The target is a BON domain protein from Thalassoglobus.

Target sequence: MPNAISHETSTSKDLVRRVCRAITELGYPEHSSVKCESDGSTVTLNGKLSSFYLLQIAQAIAMEVPGVRTVVNKIEVCGKSRKSRWY

Starting nanobody, numbered sequentially along the chain: QVQLQESGGGLVQSGGSLRLSCAASRNTFRISPSGWYRQAPGNQRELVASIYGPDLIKYVDSVKGRFTISRDIAENTVYLQMNSLNPEDTAVYYCKGLEQNGIIWTPYWGKGTQVTVSS

Co-folded model of the target and the binder:
Amino acid sequence: MPNAISHETSTSKDLVRRVCRAITELGYPEHSSVKCESDGSTVTLNGKLSSFYLLQIAQAIAMEVPGVRTVVNKIEVCGKSRKSRWY
Amino acid sequence: QVQLQESGGGLVQSGGSLRLSCAASRNTFRISPSGWYRQAPGNQRELVASIYGPDLIKYVDSVKGRFTISRDIAENTVYLQMNSLNPEDTAVYYCKGLEQNGIIWTPYWGKGTQVTVSS
């Protein structure tokens, strides 16, 4: 099966808005650079963050948003430092 | 095989306490337990508590001050301490984990454990 074609429907725009809001509401300044896209109930996260902790927080919050079934985490951690995984 | 194992449920009198545990395999860590949900008959499953980091702990309002979630990272286990239980807490309690497959993350649900609070 080919990948589903990504469309910006009213439901997809609402889901993206809610995910981005949830991520930025935690108040970590770097999270404002995270970009969200959705296709149905799959949310893809992109961006560059300075730590795995910040990446893991963004991904976990996206997974808590109602309507998100799957998260594809394409966020890059910049630099050579790898911090301990929370999960 | 079962990859999230809930335990600690049962029957308790109103005002009593229970401690739930949810363990995932220590060998893989591909599934990380992260929270508890509950479902009473005829209702939808609702969040009870989640823990995604030391600064990222959430509770539903009706359990604040009575329930405490914690995680033992080394044992890949999450706990829910439930105090001052009342009959409205009666439900099947489900552990929710995060399953990682490469860059793809999906929820993973345990089979549930029954909690019954008698008056």

All structures and changes in binding described here are computational predictions, not experimental observations.

Trial 1 applies P54W+D55L+I104W to the starting nanobody, the initial baseline. In CDR2, Pro54 rests against target Trp86 and Asp55 grazes target Tyr28 and Tyr53; in CDR3, Ile104 skims the target strand from Thr70 to Val72. The variant scores far below the baseline. It has no reliable modelled placement, so contacts cannot explain the loss.

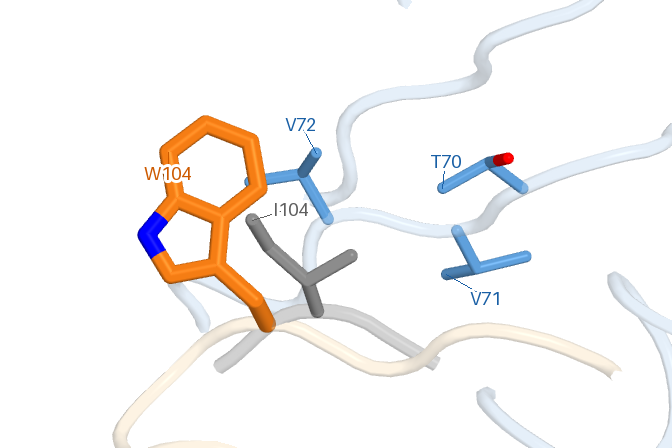
I104W beside target Thr70, Val71 and Val72, with the old side chain gray, the new one orange and target residues blue. Only one of the repeated predictions is pictured each time, with dashes for its possible hydrogen bonds; a bond that most other predictions lack is treated as absent in the text.

Trial 2 makes I103F+I104G in CDR3, where Ile103 contacts target Val72 and Lys74 and pairs with the backbone of target Asn73. The design is predicted to bind much more weakly. No dependable complex emerges; glycine may loosen the paired segment, or phenylalanine may fit poorly.

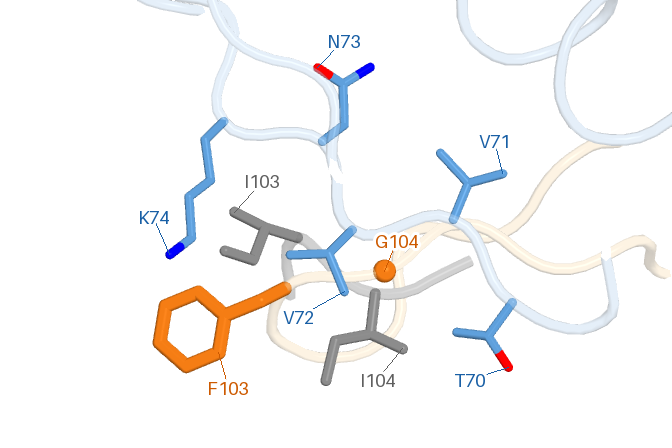
I103F+I104G alongside target Thr70 through Lys74.

Trial 3 introduces I104T+W105T+P107N in CDR3. Next to the lightly engaged Ile104, Trp105 contacts target Gln59, Met63 and Tyr87, hydrogen-bonding to Gln59 and the target Val71 backbone, while Pro107 leans on Met63. The variant scores above the baseline and replaces it.

The nanobody shifts, losing contacts with target Leu26 and Trp86, but Thr105 keeps both hydrogen bonds. Asn107 bonds to the backbone of target Met63 and Val68 and pairs its own backbone with target Arg69, which binder Thr106 now also contacts. Proline lacks the amide hydrogen needed to donate a backbone bond, so replacing it plausibly extends the pairing, although no substitution is isolated.

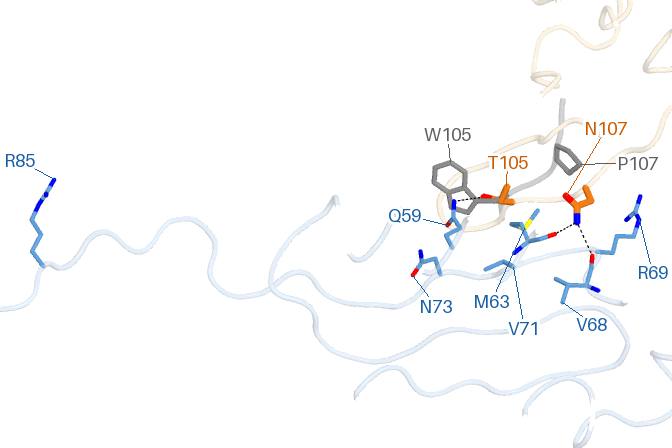
W105T+P107N with target Gln59, Met63, Val68, Arg69 and Val71.

Trial 4 tests Q100L+T105Q+Y108E, changing Thr105 and two CDR3 neighbors, Gln100 and Tyr108, which brush target Gln59 and Arg69, respectively. It scores far below the baseline. Without a credible pose, the cause remains unresolved.

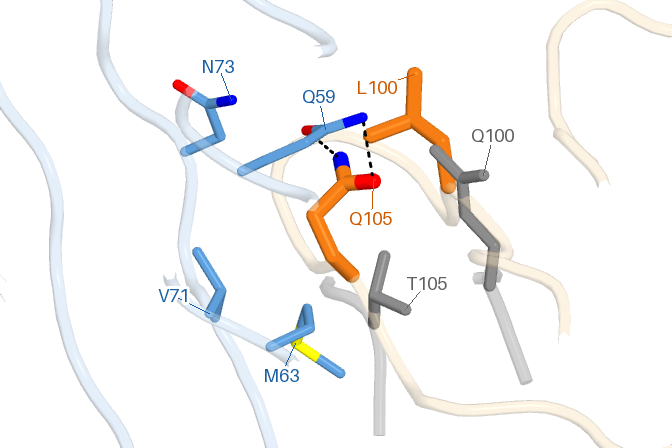
Q100L+T105Q near target Gln59, Met63, Val71 and Asn73.

Trial 5 makes K96V+L98F early in CDR3. Lys96 hydrogen-bonds to the backbone of target Met63, which Leu98 only just reaches. The variant is predicted to bind more weakly. Phe98 finds target Trp86, but Val96 has no lasting contact; target Glu64 loses its bond to binder Tyr52 while its backbone gains one to binder Tyr37. Valine's inability to replace the lysine bond may contribute.

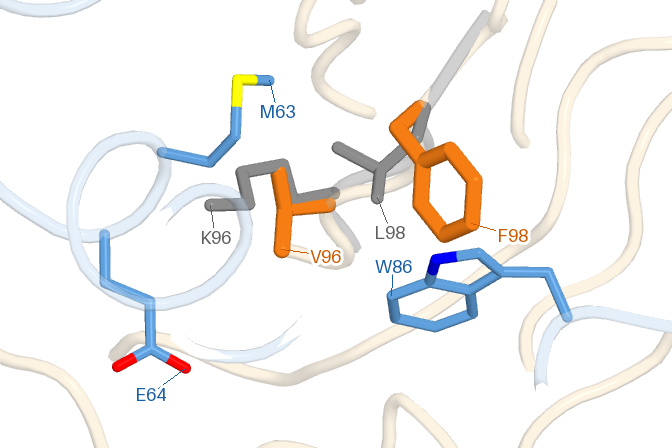
K96V+L98F with target Met63, Glu64 and Trp86.

Trial 6, L98I+N107Q, alters the marginal Leu98 and lengthens the amide that bonds to target Met63 and Val68. The result scores below the baseline. Both new residues preserve the old contacts, but binder Lys96 loses its bond to Met63, suggesting that even conservative substitutions can disturb the local geometry.

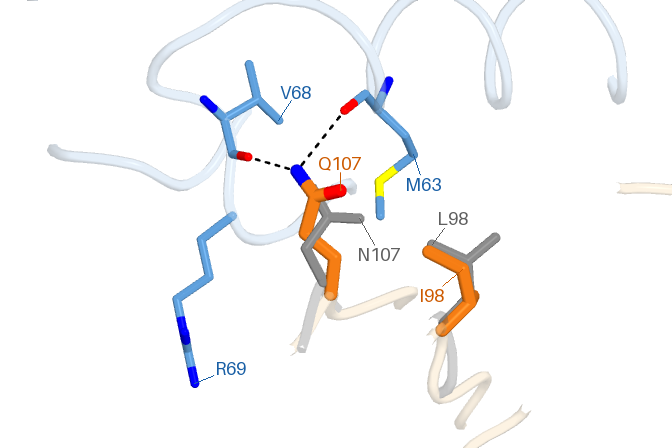
L98I+N107Q beside target Met63, Val68 and Arg69.

Trial 7 places Y52S+L56D in CDR2. Tyr52 lies against target Ala60 and Glu64, hydrogen-bonding to the latter, and Leu56 grazes Ala60. Predicted binding is about unchanged, and the baseline stays. Neither new residue holds a contact, so the original pair apparently contributes little in this background.

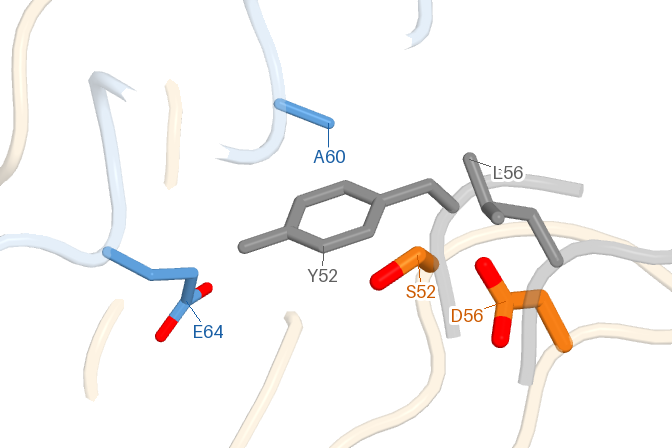
Y52S+L56D near target Ala60 and Glu64.

Trial 8, T105Y+N107L, replaces the side chains that bond to target Gln59 and to the backbone of target Met63 and Val68. This design is predicted to bind more weakly. The pose shifts and Tyr105 lies against target Gln59 and Asn73. Backbone pairing survives, but those side-chain bonds disappear, as does the bond from binder Lys96. Leucine's lack of a polar group is one likely factor.

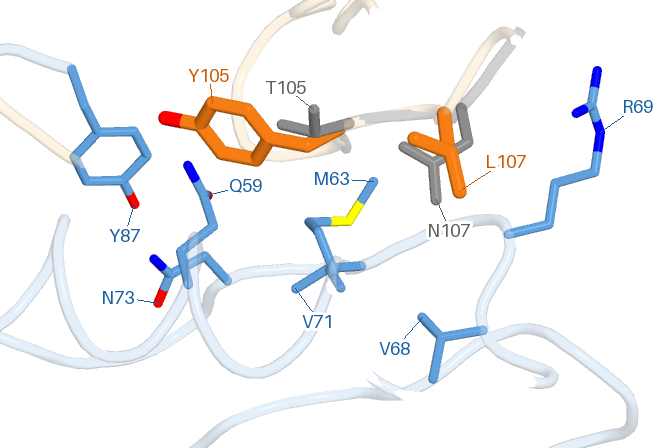
T105Y+N107L with target Gln59, Met63, Val68, Arg69 and Asn73.

Trial 9 combines T104I+T105L. Thr104 skims the target strand, while Thr105 bonds to target Gln59 and contacts Met63. The variant scores about level with the baseline and is not kept. Leu105 rests against both target residues and stays paired with target Val71, although binder Tyr52 loses its bond to target Glu64. The hydrogen bond to Gln59 thus appears replaceable by nonpolar contact.

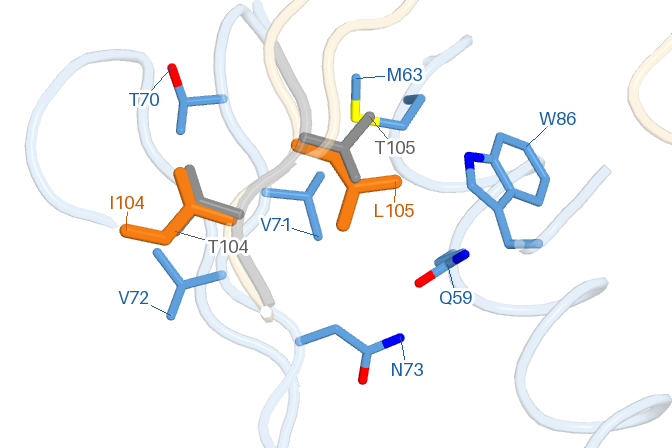
T104I+T105L beside target Gln59, Met63 and Thr70 through Asn73.

Trial 10 introduces K96H+T106N+N107W. Lys96 and Asn107 both bond to the target backbone, and Thr106 contacts target Arg69 and hydrogen-bonds to target Thr70. The design scores far below the baseline. It cannot be placed reliably, perhaps because several neighboring polar interactions are disrupted together.

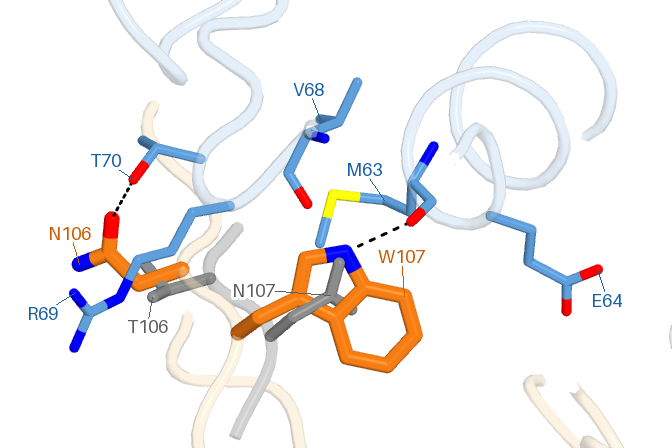
T106N+N107W near target Met63, Val68, Arg69 and Thr70.

Trial 11 makes L56F+K58I in CDR2, where Leu56 lightly touches target Ala60 and Lys58 forms a salt bridge with target Glu64. The variant is predicted to bind more tightly and becomes the baseline.

Phe56 spreads over target Gln56, Ile57, Ala60 and Trp86, whereas Ile58 only brushes target Ile61 and Glu64. Binder Leu47 gains contact with Glu64, and binder Tyr52 with target Trp86 and Tyr87. Covering the helix with a broad aromatic ring may outweigh the lost salt bridge, though the two substitutions are not separated.

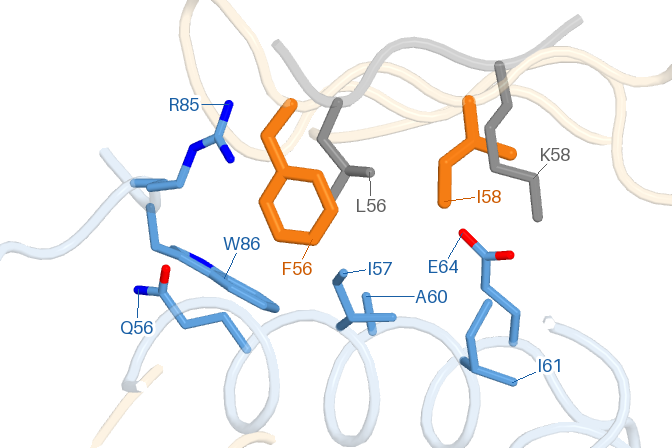
L56F+K58I with target Gln56, Ile57, Ala60, Ile61, Glu64 and Trp86.

Trial 12 tests Y52F+T105R. Tyr52 now contacts target Ala60, Trp86 and Tyr87 and bonds to target Glu64; Thr105 still bonds to target Gln59. The pair scores far below the baseline. Phe52 retains only Ala60, and other contacts with the target's tail fall away, although Arg105 preserves the threonine's interactions and binder Tyr37 and Lys96 engage Glu64. The missing hydroxyl, the long charged arginine or both could be responsible.

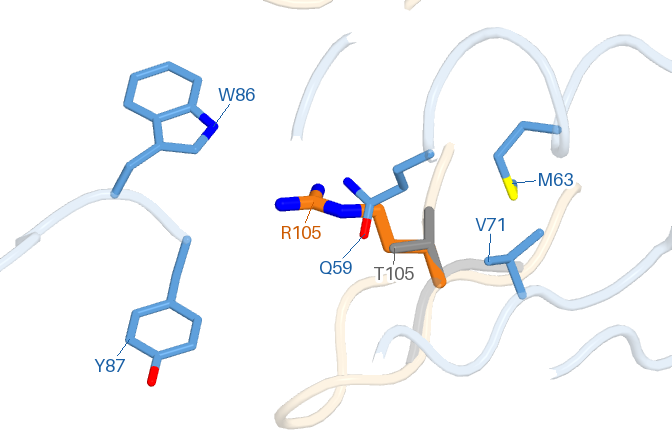
T105R beside target Gln59, Met63, Val71, Trp86 and Tyr87.

Trial 13 applies P54F+D55G to CDR2. Pro54 rests on target Tyr87, and Asp55 holds target Arg85 through a salt bridge and a backbone hydrogen bond. Scoring above the baseline, this design is carried forward.

Phe54 lies against target Tyr53, Gln56 and Ile57, while binder Phe56 trades target Gln56 for Ile61. Gly55 makes no stable contact, and binder Tyr52 releases the target's tail. Hydrophobic coverage of the helix seems more valuable than those tail contacts, and glycine may help the loop turn to provide it.

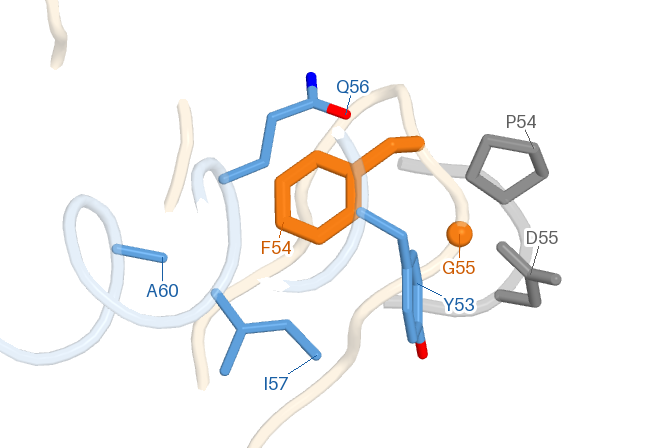
P54F+D55G with target Tyr53, Gln56, Ile57 and Ala60, the old binder superposed on the new pose.

Trial 14 makes Y52F+T104G. Tyr52 touches target Ala60 and bonds to target Glu64, and Thr104 only skims the strand. The variant is predicted to bind more weakly. Phe52 contacts both residues without the hydrogen bond, binder Phe56 leaves Ala60, and binder Ile103 loses its hold on target Val72 and Asn73. Both the absent hydroxyl and a more flexible CDR3 are plausible causes.

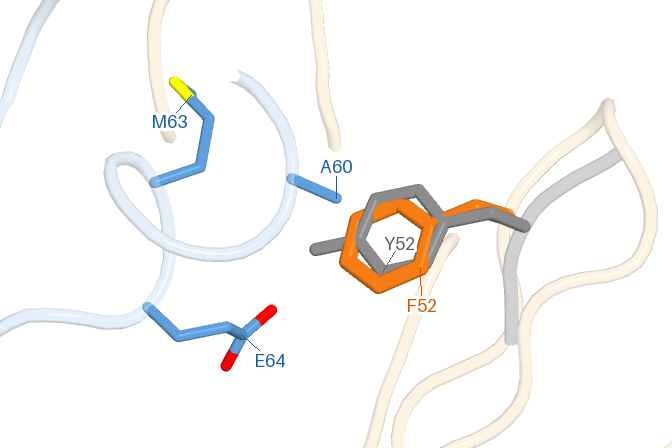
Y52F near target Ala60, Met63 and Glu64.

Trial 15, Y52I+T104Y+T105S, changes the same two positions along with Thr105, the partner of target Gln59. It scores far below the baseline. Ser105 keeps the threonine's contacts and Tyr104 meets target Val72, but Ile52 cannot bond to target Glu64, and binder Phe54 and Phe56 lose part of their helix contact. The damage may therefore lie mainly in how CDR2 sits.

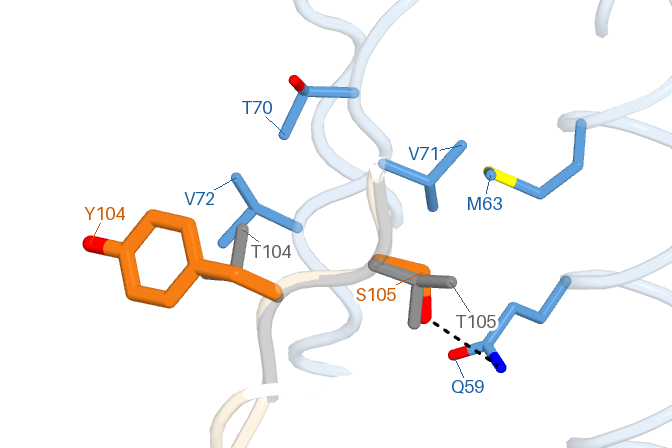
T104Y+T105S with target Gln59, Met63 and Thr70 through Val72.

Trial 16 introduces S32N+N101R at CDR1 and CDR3 positions without persistent target contacts. The design scores about the same as the baseline, which is retained. Neither replacement engages the target, consistent with the neutral result.

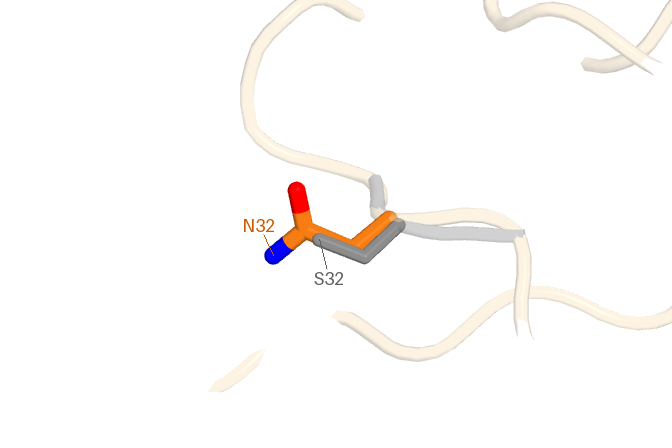
S32N, with no target residue close enough to draw.

Trial 17 tests F54T+F56L+T105Y. The two phenylalanines together cover target Leu26, Tyr53, Gln56, Ile57, Ala60 and Ile61, and Thr105 bonds to target Gln59. The variant is predicted to bind much more weakly. Thr54 and Leu56 both disengage, while Tyr105 contacts target Gln59, Met63 and Asn73 without the side-chain bond. Uncovering the hydrophobic patch is the likeliest cause, though the tyrosine may contribute.

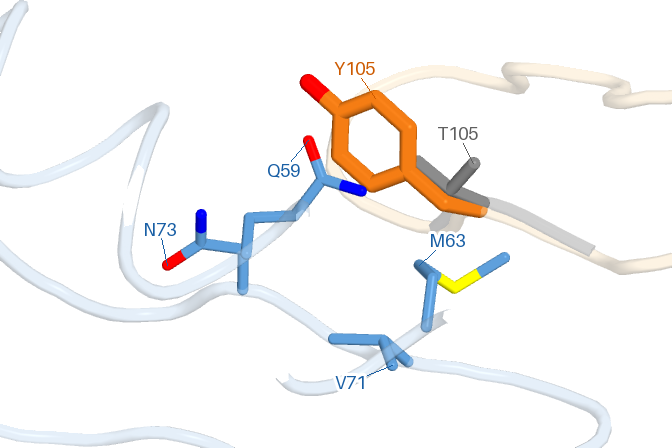
T105Y beside target Gln59, Met63, Val71 and Asn73.

Trial 18 makes E99D+T104I in CDR3, where Glu99 has no stable partner and Thr104 brushes target Thr70 through Val72. Predicted binding hardly changes, and the baseline stands. The contacts are also unchanged, suggesting that either beta-branched residue suits position 104.

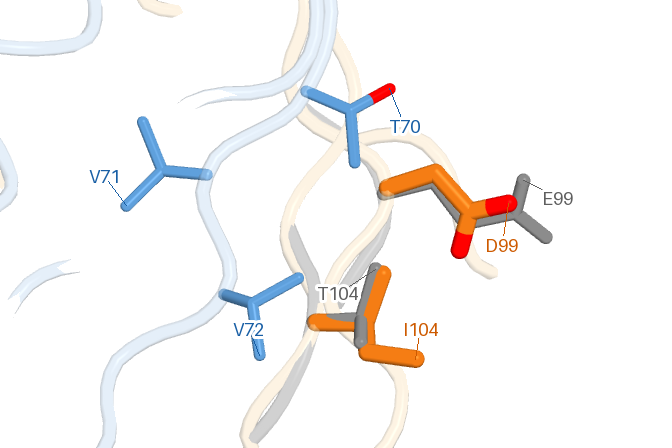
E99D+T104I with target Thr70, Val71 and Val72.

Trial 19 combines T28S+F29S+N101R, affecting two CDR1 residues and one CDR3 residue that lack steady contacts. It scores roughly level with the baseline and is not adopted. The new side chains also stay unengaged, which probably explains their tolerance.

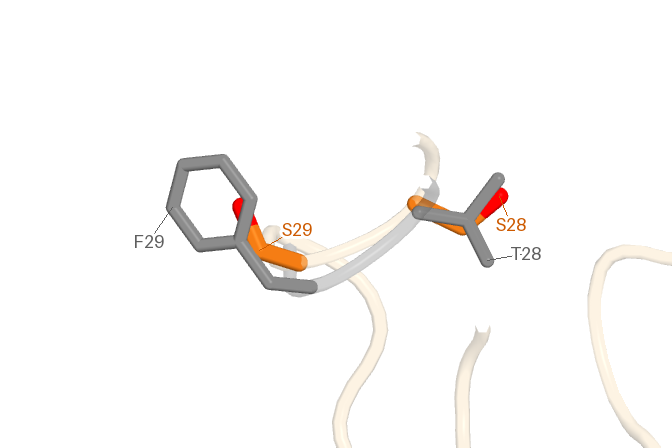
T28S+F29S, with no target residue near enough to show.

The best design is that of trial 13, which carries P54F+D55G+L56F+K58I+I104T+W105T+P107N and is predicted to bind much more tightly than the starting nanobody.

Final sequence: QVQLQESGGGLVQSGGSLRLSCAASRNTFRISPSGWYRQAPGNQRELVASIYGFGFIIYVDSVKGRFTISRDIAENTVYLQMNSLNPEDTAVYYCKGLEQNGITTTNYWGKGTQVTVSS

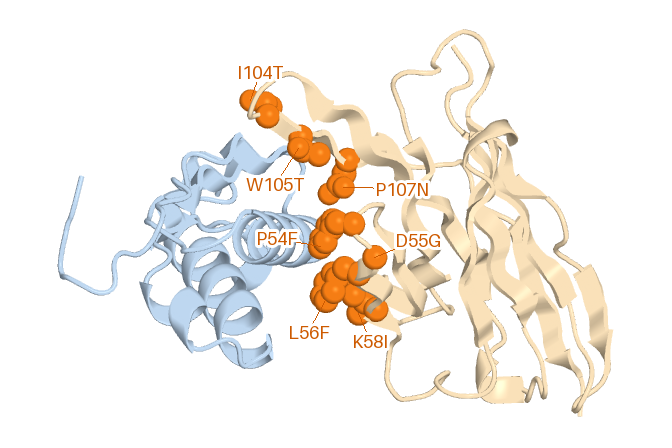
The final complex, with the target pale blue, the binder pale orange and side chains that differ from the start as orange spheres.

The predictions favor a binder that holds both the target's helical face and the adjacent strand. On the helical face, they favor aromatic rings at binder positions 54 and 56, covering the patch around target Ile57, accompanied here by Gly55 and Ile58. Target Glu64 takes polar partners: hydrogen bonds from binder Tyr37, Ser50 and Tyr52, and a salt bridge from Lys96. Along the strand and its preceding loop, binder residues 103, 105 and 107 pair with the backbones of target Asn73, Val71 and Arg69. The favored pattern there is isoleucine at 103, threonine or isoleucine at 104, threonine at 105 (leucine is tolerated), threonine at 106 and asparagine at 107, whose amide joins binder Lys96 in bonding to the target backbone.

The predictions argue against glycine at binder position 104, tyrosine, glutamine or arginine at 105, replacing Lys96 or Asn107, shrinking the two phenylalanines, and removing Tyr52 once Phe56 is present, although each caution rests on combined substitutions. Changes at binder positions 28, 29, 32, 99 and 101 bring no predicted benefit.